Engineer: The target is a CHRD domain-containing protein from Bacteroidota, with this sequence: MRGPKLTALLSSFSLLLILSSCDRDTQNDTNDTVRAKGVIINGAQSVPANTSAGTGTLDLVYSKATKTLTYTFNWSGLSGPAVAGNIHGLASRGTVALPPPLGTYASGVAQVLWSTSAPKGAAGSYSGTLLVDGVVIKEDDLLAGKYYVNIVTQARPTGEIRGQIEF

The starting binder is an antibody Fv: VH: QVKLVESGGGVVQPGRSLRLSCEASGFTFSDYDMHWVRQAPGKGLEWVAVISFQEGLKYYADSVKGRFTISRDNSKNTVFMQMDSLRAEDTAVYYCHRTAGGYLWYFDYWGQGTLVTVSS VL: DIQMTQSPSTLSASVGDRVTITCRASQFIHDFLAWYQQKPGKAPKLLIYKAFLLQSGVPSRFSGSGSETHFTLTISSLQPDDVATYYCQEYYEGPPTFGQGTKVEIK

Computed backbone of the complex, before any changes:
């Protein structure tokens, strides 16, 4: 029983309608929601790739109804303070986002998460949201995996660890 | 150790052409965007052109668009700039640069440059 | 294009003085700003990137501050070796643009 009245019926509805074959999409499902959990963040995804001991994971929830990506990620083992964090686009794995006119977003950055004036530690976590407004951020690009998280240290100003945003 | 060596500068008359070269070493050339930046004698700095390591996309300053062509040969670790229809205002020291990350277009290493003088 | 405006054009100070140079961008550039030092007869040298981060090998008397549109380069105690022209440069979007320079001299 998760909650008030209704959750009694589903009881962890965050849980379940599995009813059966029941409507597939509805159960969980009617879901206008796309999820990924534990998406890897590491130096191997950086461009150029690197051998940093830094690692992290990224959890993603995109609601088509609200047009909102919610993300949470953590990291540890960086070479020093995380002096900047960004979501970049548009770029597939193995490529880097470019600024106009060669690419889409100023500095290749779709969203600044934190800047050098407010650094984070060599381990930490961050949560936030990205509005998929259909103009600046497009759903097709998001679902095609064209965005990535990048965590920057002074030792690696291009980014020490990177996590592609993929469902 | 990063090394960038510009060459090909000289004295030419307006309307003529020159081809600049820049040999690079000390880094994986094919992973970097390459740029040209120039400085007229006694003046400030002006960015001129870039060729992206991804797909070889090119972009030029308005002052040189249509007259200058940037290119690269990854097998020779060399970036080039063909400069056609040269004008007096193209007189400058020309520097080549690398940038990593696609979005970090600040210039961490500077060579000696090569002087181009356009005068009648 | 983004316009970068530096002030002052020329600055004279004594050895040991604290020196501050300013750079203003015509639009918000967050912290995508670099500073360069150019000594007479030499190529420029990167001092600071990301508005605050000191390039390796640069003396700690140099520091950067600011964000968005207003930035400063500070030399905490001016030395004879710091006689140079200083340039700011944005790299928020292409084309990259430079300030016009600030010449620093010893009185």
């Amino acid at each position: 029983m998760r909650g008030p009245k209704l959750t009694a019926l589903l009881s962890s509805f965050s849980l379940l309608l599995i009813l059966s074959s029941c409507d597939r999409d509805t159960q969980n499902d009617t879901n206008d929601t796309v999820r990924a959990k534990g998406v890897i963040i590491n130096g191997a995804q950086s461009v150029p790739a690197n051998t940093s001991a830094g690692t992290g994971t990224l959890d993603l929830v995109y609601s088509k109804a609200t047009k909102t990506l919610t993300y949470t990620f953590n990291w540890s083992g960086l070479s020093g303070p995380a002096v900047a964090g960004n979501i970049h686009g548009l770029a597939s794995r193995g490529t880097v986002a470019l600024p106009p006119p060669l690419g889409t977003y100023a500095s290749g950055v779709a969203q600044v998460l934190w800047s050098t004036s407010a650094p984070k530690g060599a381990a930490g976590s961050y949560s936030g949201t990205l509005l998929v407004d259909g103009v600046v951020i497009k759903e097709d690009d998001l679902l095609a995996g064209k965005y990535y998280v990048n965590i920057v240290t002074q030792a690696r100003p291009t980014g020490e660890i990177r996590g592609q945003i993929e469902f | 150790q990063v090394k960038l060596v510009e060459s090909g500068g000289g004295v030419v008359q307006p309307g003529r052409s020159l081809r600049l070269s820049c040999e690079a070493s000390g880094f994986t050339f094919s992973d970097y965007d390459m740029h040209w930046v120039r400085q007229a004698p006694g003046k400030g700095l002006e960015w001129v052109a870039v060729i992206s390591f991804q797909e070889g996309l090119k972009y030029y300053a308005d002052s040189v668009k249509g007259r200058f062509t940037i290119s690269r040969d990854n097998s020779k670790n060399t970036v080039f700039m063909q400069m056609d229809s040269l004008r007096a205002e193209d007189t400058a020291v020309y520097y080549c640069h690398r940038t990593a990350g696609g979005y970090l277009w600040y210039f961490d290493y500077w060579g000696q440059g090569t002087l181009v003088t356009v005068s009648s | 294009d983004i316009q970068m405006t530096q002030s002052p054009s020329t600055l004279s100070a004594s050895v040991g003085d604290r020196v501050t140079i300013t750079c203003r961008a015509s639009q918000f550039i967050h912290d995508f700003l670099a500073w360069y030092q150019q000594k007479p007869g030499k190529a420029p040298k990167l001092l600071i990137y990301k508005a605050f981060l000191l390039q390796s090998g640069v003396p700690s008397r140099f520091s950067g501050s600011g964000s968005e549109t207003h930035f400063t380069l500070t030399i905490s105690s001016l030395q004879p070796d710091d006689v140079a022209t200083y340039y700011c440069q944005e790299y928020y979007e292409g084309p990259p643009t430079f300030g016009q320079g600030t010449k620093v001299e010893i009185k």

Where is the site?

Analyst: It spans target strand residues such as N86, H88 and V152, and loops including G94 to L102, A106 to V109 and S115 to S117. Binder residues are marked heavy or light, and numbering runs sequentially along each chain. All structures and outcomes here are computed, and none has been confirmed by experiment.

Engineer: What does G to Q at heavy position 102, in CDR-H3, do?

Analyst: Computed binding goes down. The glycine lies lightly against target V96 to P99. There may be little room for a side chain, but the variant has no reliable pose to show it.

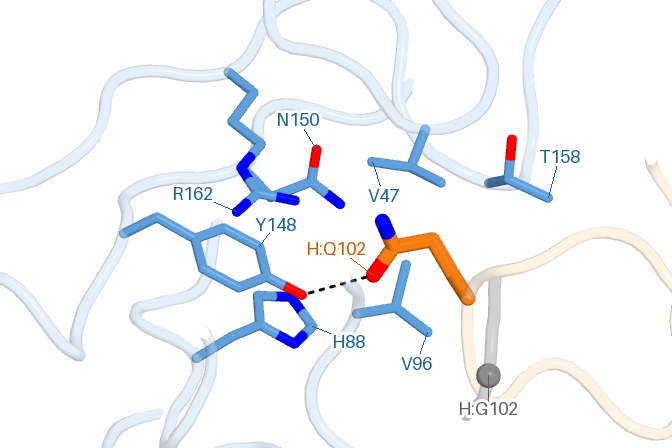
G to Q at heavy position 102, with the old residue gray, the new orange and target residues, including V47, H88 and V96, blue. The close-ups each come from a single predicted structure, whose polar contacts are dashed; the text goes by what most predictions agree on, which may be fewer bonds.

Engineer: And Y to M at neighboring heavy position 103?

Analyst: That is a poorer predicted binder. The tyrosine rests against target H88 and S107 and hydrogen-bonds to N150. Methionine lacks both ring and hydroxyl, which may matter, though its placement is uncertain.

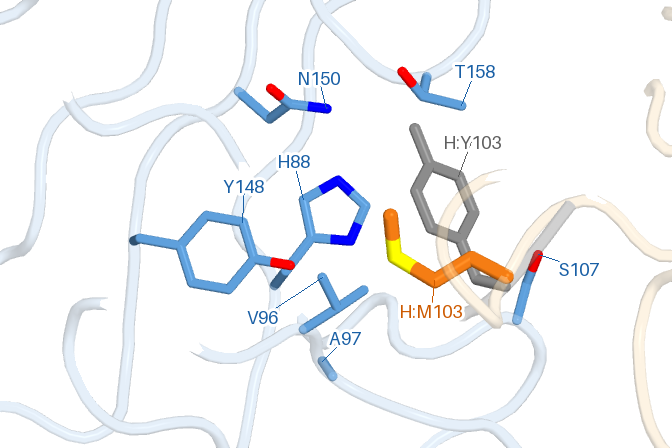
Y to M at heavy position 103, with target H88, S107 and N150.

Engineer: What about Y to R at heavy position 103?

Analyst: Predicted affinity falls. Arginine can donate hydrogen bonds, but a flexible, charged chain may substitute poorly for the ring beside target H88. Its own contacts cannot be assigned with confidence.

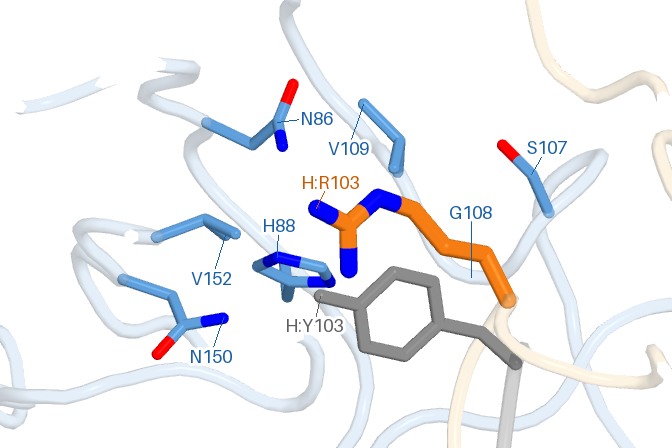
Y to R at heavy position 103, with target N86, H88 and N150.

Engineer: How does G to A at light position 94, in CDR-L3, fare?

Analyst: Computed binding is about the same. Either residue makes a backbone-to-backbone hydrogen bond with target P100, which needs no side chain. Heavy L104 loses contact with target P157, and the starting design remains the running best.

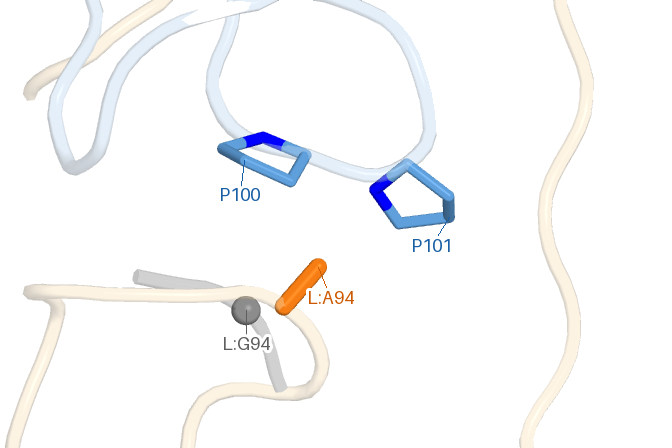
G to A at light position 94, with target P100 and P101.

Engineer: What follows from Q to Y at heavy position 54, in CDR-H2?

Analyst: The swap lowers predicted affinity. Glutamine lies against target T95 and V96 and hydrogen-bonds to the V96 backbone. A bulky ring may be unable to reproduce that bond, although the variant's pose is unresolved.

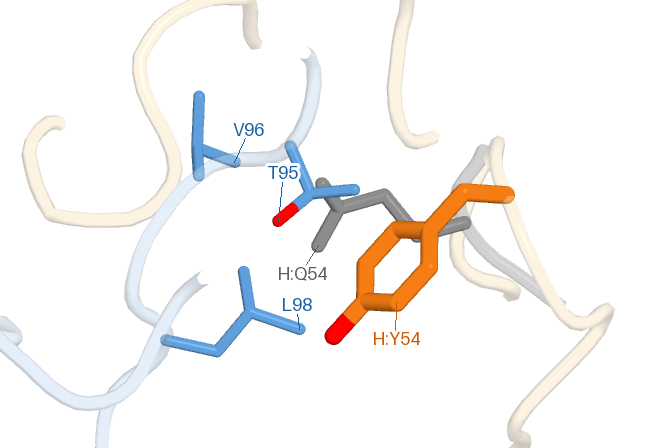
Q to Y at heavy position 54, with target T95, V96 and L98.

Engineer: And Y to A at heavy position 59, in the same loop?

Analyst: Computed binding goes up sharply, making this the running best. Alanine touches target P101 and L102, just as tyrosine does. Elsewhere, heavy Y103 gains contact with target T158, while light L53 leaves target V83. A smaller side chain may let this nonpolar loop settle more comfortably, but the contacts hardly explain so large a gain.

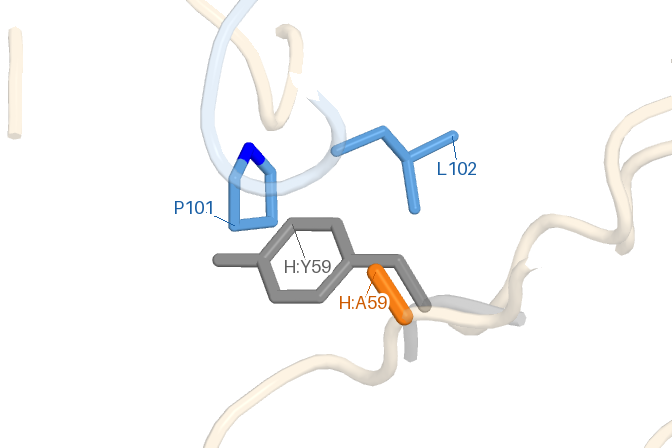
Y to A at heavy position 59, with target P101 and L102.

Engineer: With that alanine kept, what about Y to T at light position 91, in CDR-L3?

Analyst: It is a better predicted binder, and the swap carries forward. Both residues only graze target S107, so the effect looks indirect. Heavy Y103 gains a hydrogen bond to target N86 and contact with V109, giving up its contact with S107 and a bond to the T158 backbone. Light F32 reaches target V112, and heavy L104 leaves target P157.

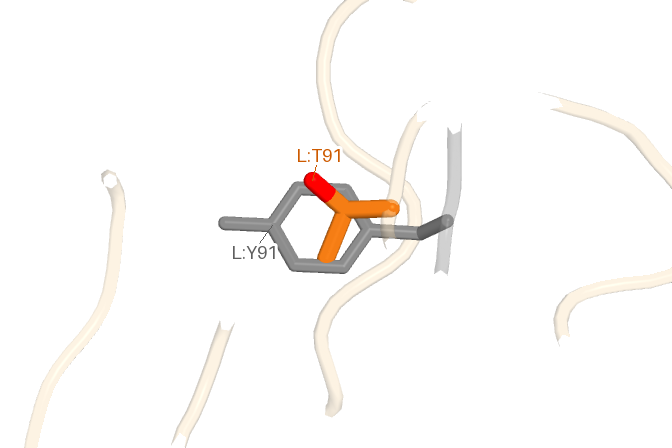
Y to T at light position 91, with no target residue near enough to draw.

Engineer: What does L to F at heavy position 57, in CDR-H2, do?

Analyst: Predicted affinity falls steeply. Leucine just brushes target L98 and L102. Phenylalanine is also hydrophobic, so its size or shape may be the trouble, but there is no trustworthy pose to check.

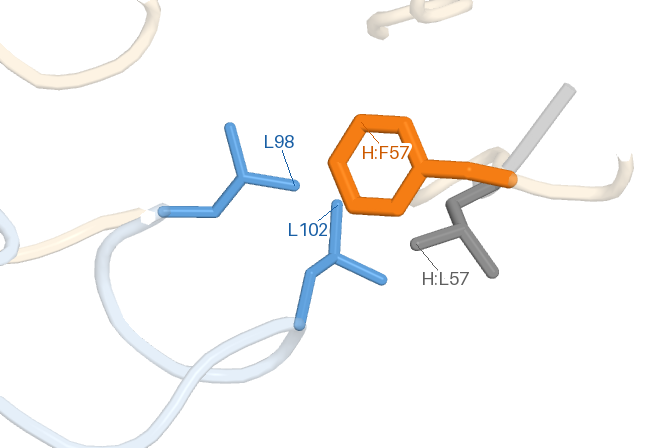
L to F at heavy position 57, with target L98 and L102.

Engineer: How about Y to V at heavy position 103?

Analyst: This variant is a far poorer predicted binder. In the running best, tyrosine bonds to target N86 and touches H88, V109, V152 and T158. Valine keeps only H88, apparently too short to span the patch. Heavy V50 gains target L102, but heavy D31 and F53 lose target P48 and V47, respectively.

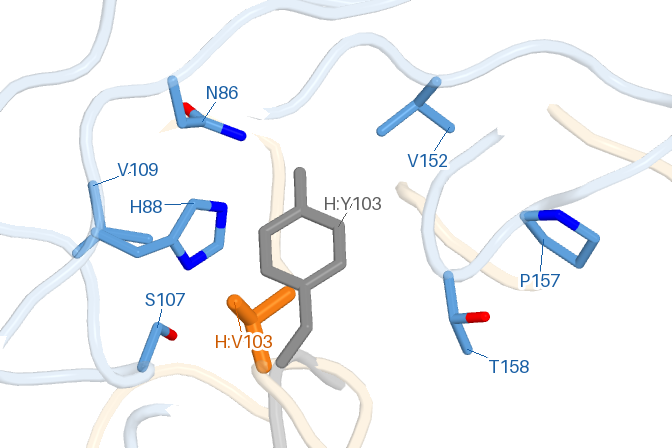
Y to V at heavy position 103, with target N86, H88, V109, V152 and T158.

Engineer: And G to H at heavy position 102?

Analyst: Computed binding goes down a long way. Histidine presses against target V96 and L98, which glycine only skims, but heavy Y103 loses its hydrogen bond to target N86. Added bulk may disturb CDR-H3, which would also fit the glutamine result.

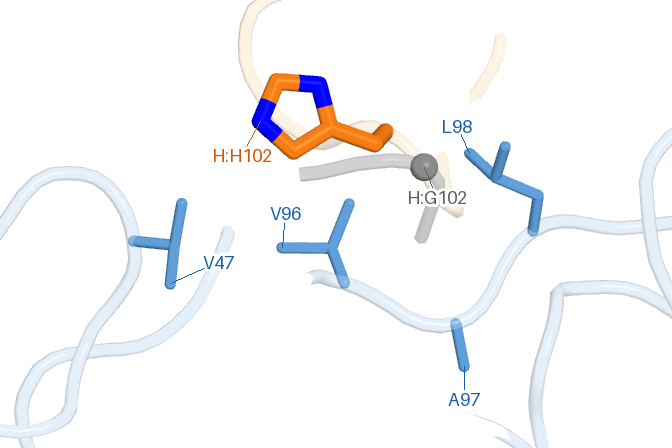
G to H at heavy position 102, with target V96, A97 and L98.

Engineer: What happens with L to V at heavy position 57?

Analyst: Predicted affinity falls. Valine makes firmer contact with target L102 than leucine does, and heavy V50 also meets that residue. These added contacts leave the decline unexplained.

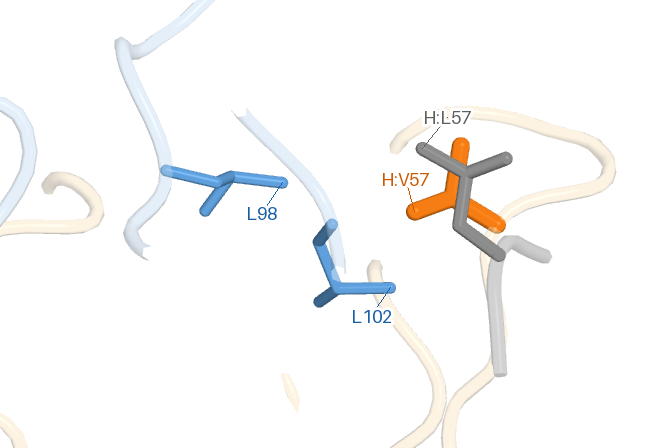
L to V at heavy position 57, with target L98 and L102.

Engineer: What about Y to N at heavy position 103?

Analyst: The result is a much poorer predicted binder. The tyrosine's packing and its bond to target N86 give way to a backbone hydrogen bond with target S107. Heavy L104 gains target T158 and light Y49 bonds to the target Q154 backbone, while light F32 loses target V112. A small polar residue apparently cannot stand in for the ring.

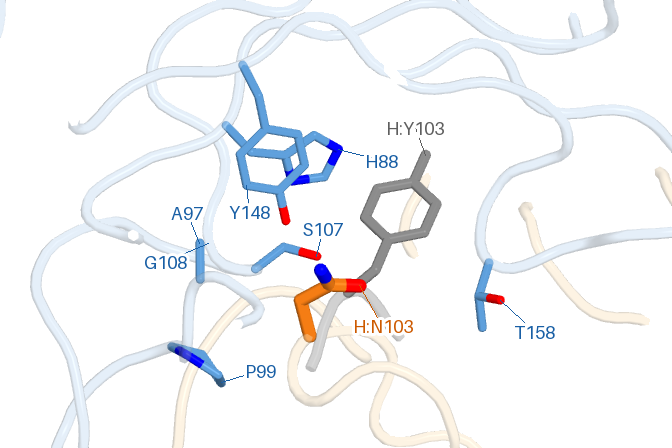
Y to N at heavy position 103, with target H88, S107 and T158.

Engineer: How does S to T at heavy position 52, in CDR-H2, fare?

Analyst: Predicted affinity rises, and this becomes the running best. Serine scarcely reaches target L98, whereas threonine sits against it, plausibly through its extra methyl group. Heavy Q54 adds a hydrogen bond to the target G94 backbone, and heavy L57 closes on target L102 as heavy W105 leaves it.

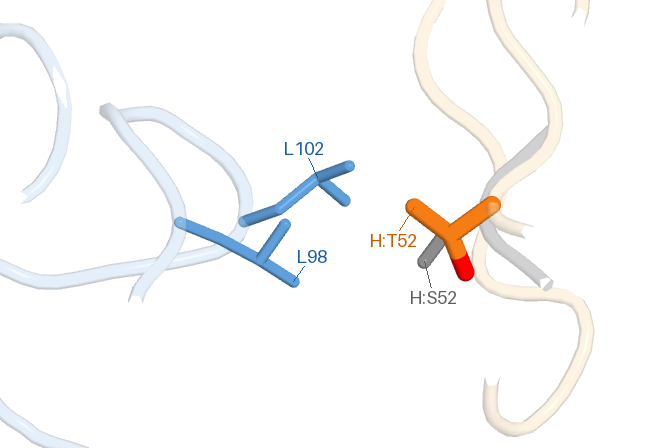
S to T at heavy position 52, with target L98 and L102.

Engineer: From there, what does A to W at heavy position 59 do?

Analyst: Computed binding holds roughly level, so alanine stays. Both residues contact target P101 and L102, though light G94 loses its backbone bond to target P100. Since tryptophan is tolerated, small size alone cannot explain alanine's advantage over tyrosine.

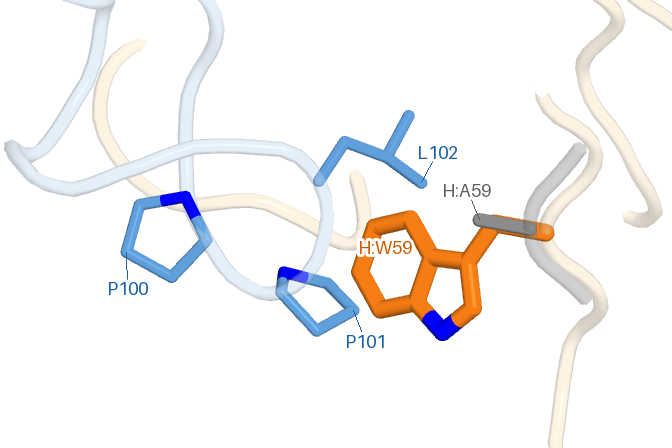
A to W at heavy position 59, with target P100, P101 and L102.

Engineer: And D to N at light position 31, in CDR-L1?

Analyst: There is a large fall in predicted affinity. Aspartate hydrogen-bonds to both the backbone and side chain of target T116, while asparagine keeps only the side-chain bond, perhaps because an acceptor oxygen becomes a donor group. Light K50 gains a bond to the target P157 backbone, but heavy Y103, heavy L104 and light F32 lose their links to target V152, S107 and V109, respectively.

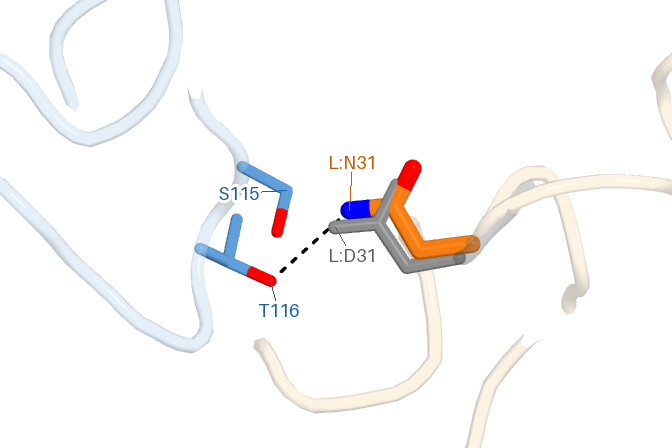
D to N at light position 31, with target S115 and T116.

Engineer: What about F to I at light position 52, in CDR-L2?

Analyst: Predicted affinity is little changed, and phenylalanine stays. Isoleucine keeps the contact with target T116 but loses S117, and light G94 loses its bond to target P100. The aromatic ring seems dispensable here.

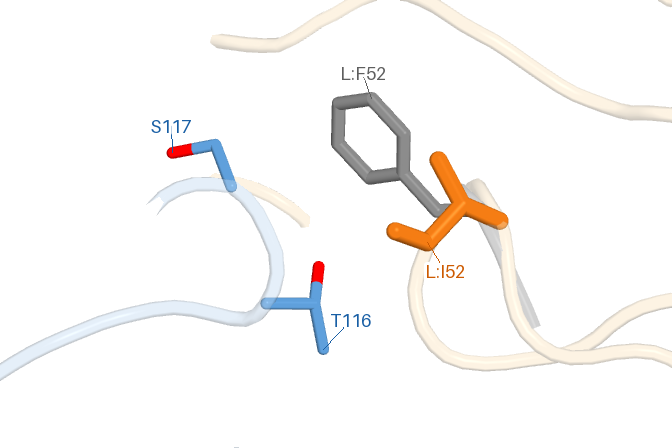
F to I at light position 52, with target T116 and S117.

Engineer: Which design comes out best overall?

Analyst: The one combining Y to A at heavy position 59, Y to T at light position 91 and S to T at heavy position 52. It is a far better predicted binder than the start, with a confidently modelled interface.

Its sequence is: VH: QVKLVESGGGVVQPGRSLRLSCEASGFTFSDYDMHWVRQAPGKGLEWVAVITFQEGLKAYADSVKGRFTISRDNSKNTVFMQMDSLRAEDTAVYYCHRTAGGYLWYFDYWGQGTLVTVSS VL: DIQMTQSPSTLSASVGDRVTITCRASQFIHDFLAWYQQKPGKAPKLLIYKAFLLQSGVPSRFSGSGSETHFTLTISSLQPDDVATYYCQETYEGPPTFGQGTKVEIK

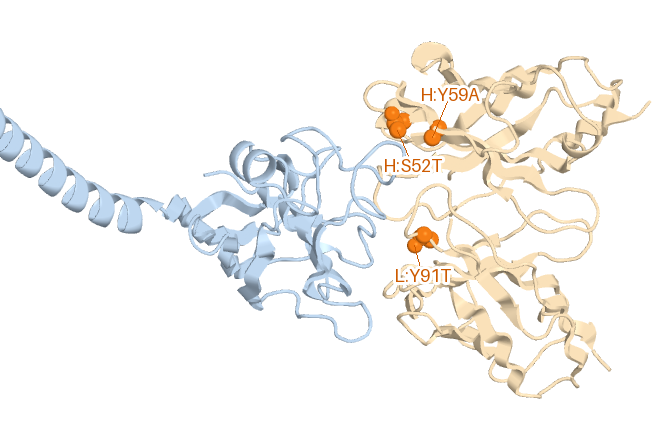
The whole final complex, with the target pale blue, the binder pale orange and side chains that differ from the start as orange spheres.

Engineer: So what does this target want from a binder?

Analyst: The predictions favor tyrosine at heavy 103, covering target H88, V109, V152 and T158 while bonding to N86, and aspartate at light 31, holding target T116. Along the largely nonpolar target loop from G94 to L102, they favor threonine at heavy 52, glutamine at heavy 54 for backbone hydrogen bonds, leucine at heavy 57 and glycine at heavy 102. Alanine beats tyrosine at heavy 59, where tryptophan does about as well as alanine, and threonine beats tyrosine at light 91, probably indirectly.

They argue against replacing heavy Y103, putting asparagine at light 31, adding bulk at heavy 54 or 102, and using phenylalanine or valine at heavy 57. Even residues that hardly meet the target can matter, and a new contact does not guarantee higher computed binding.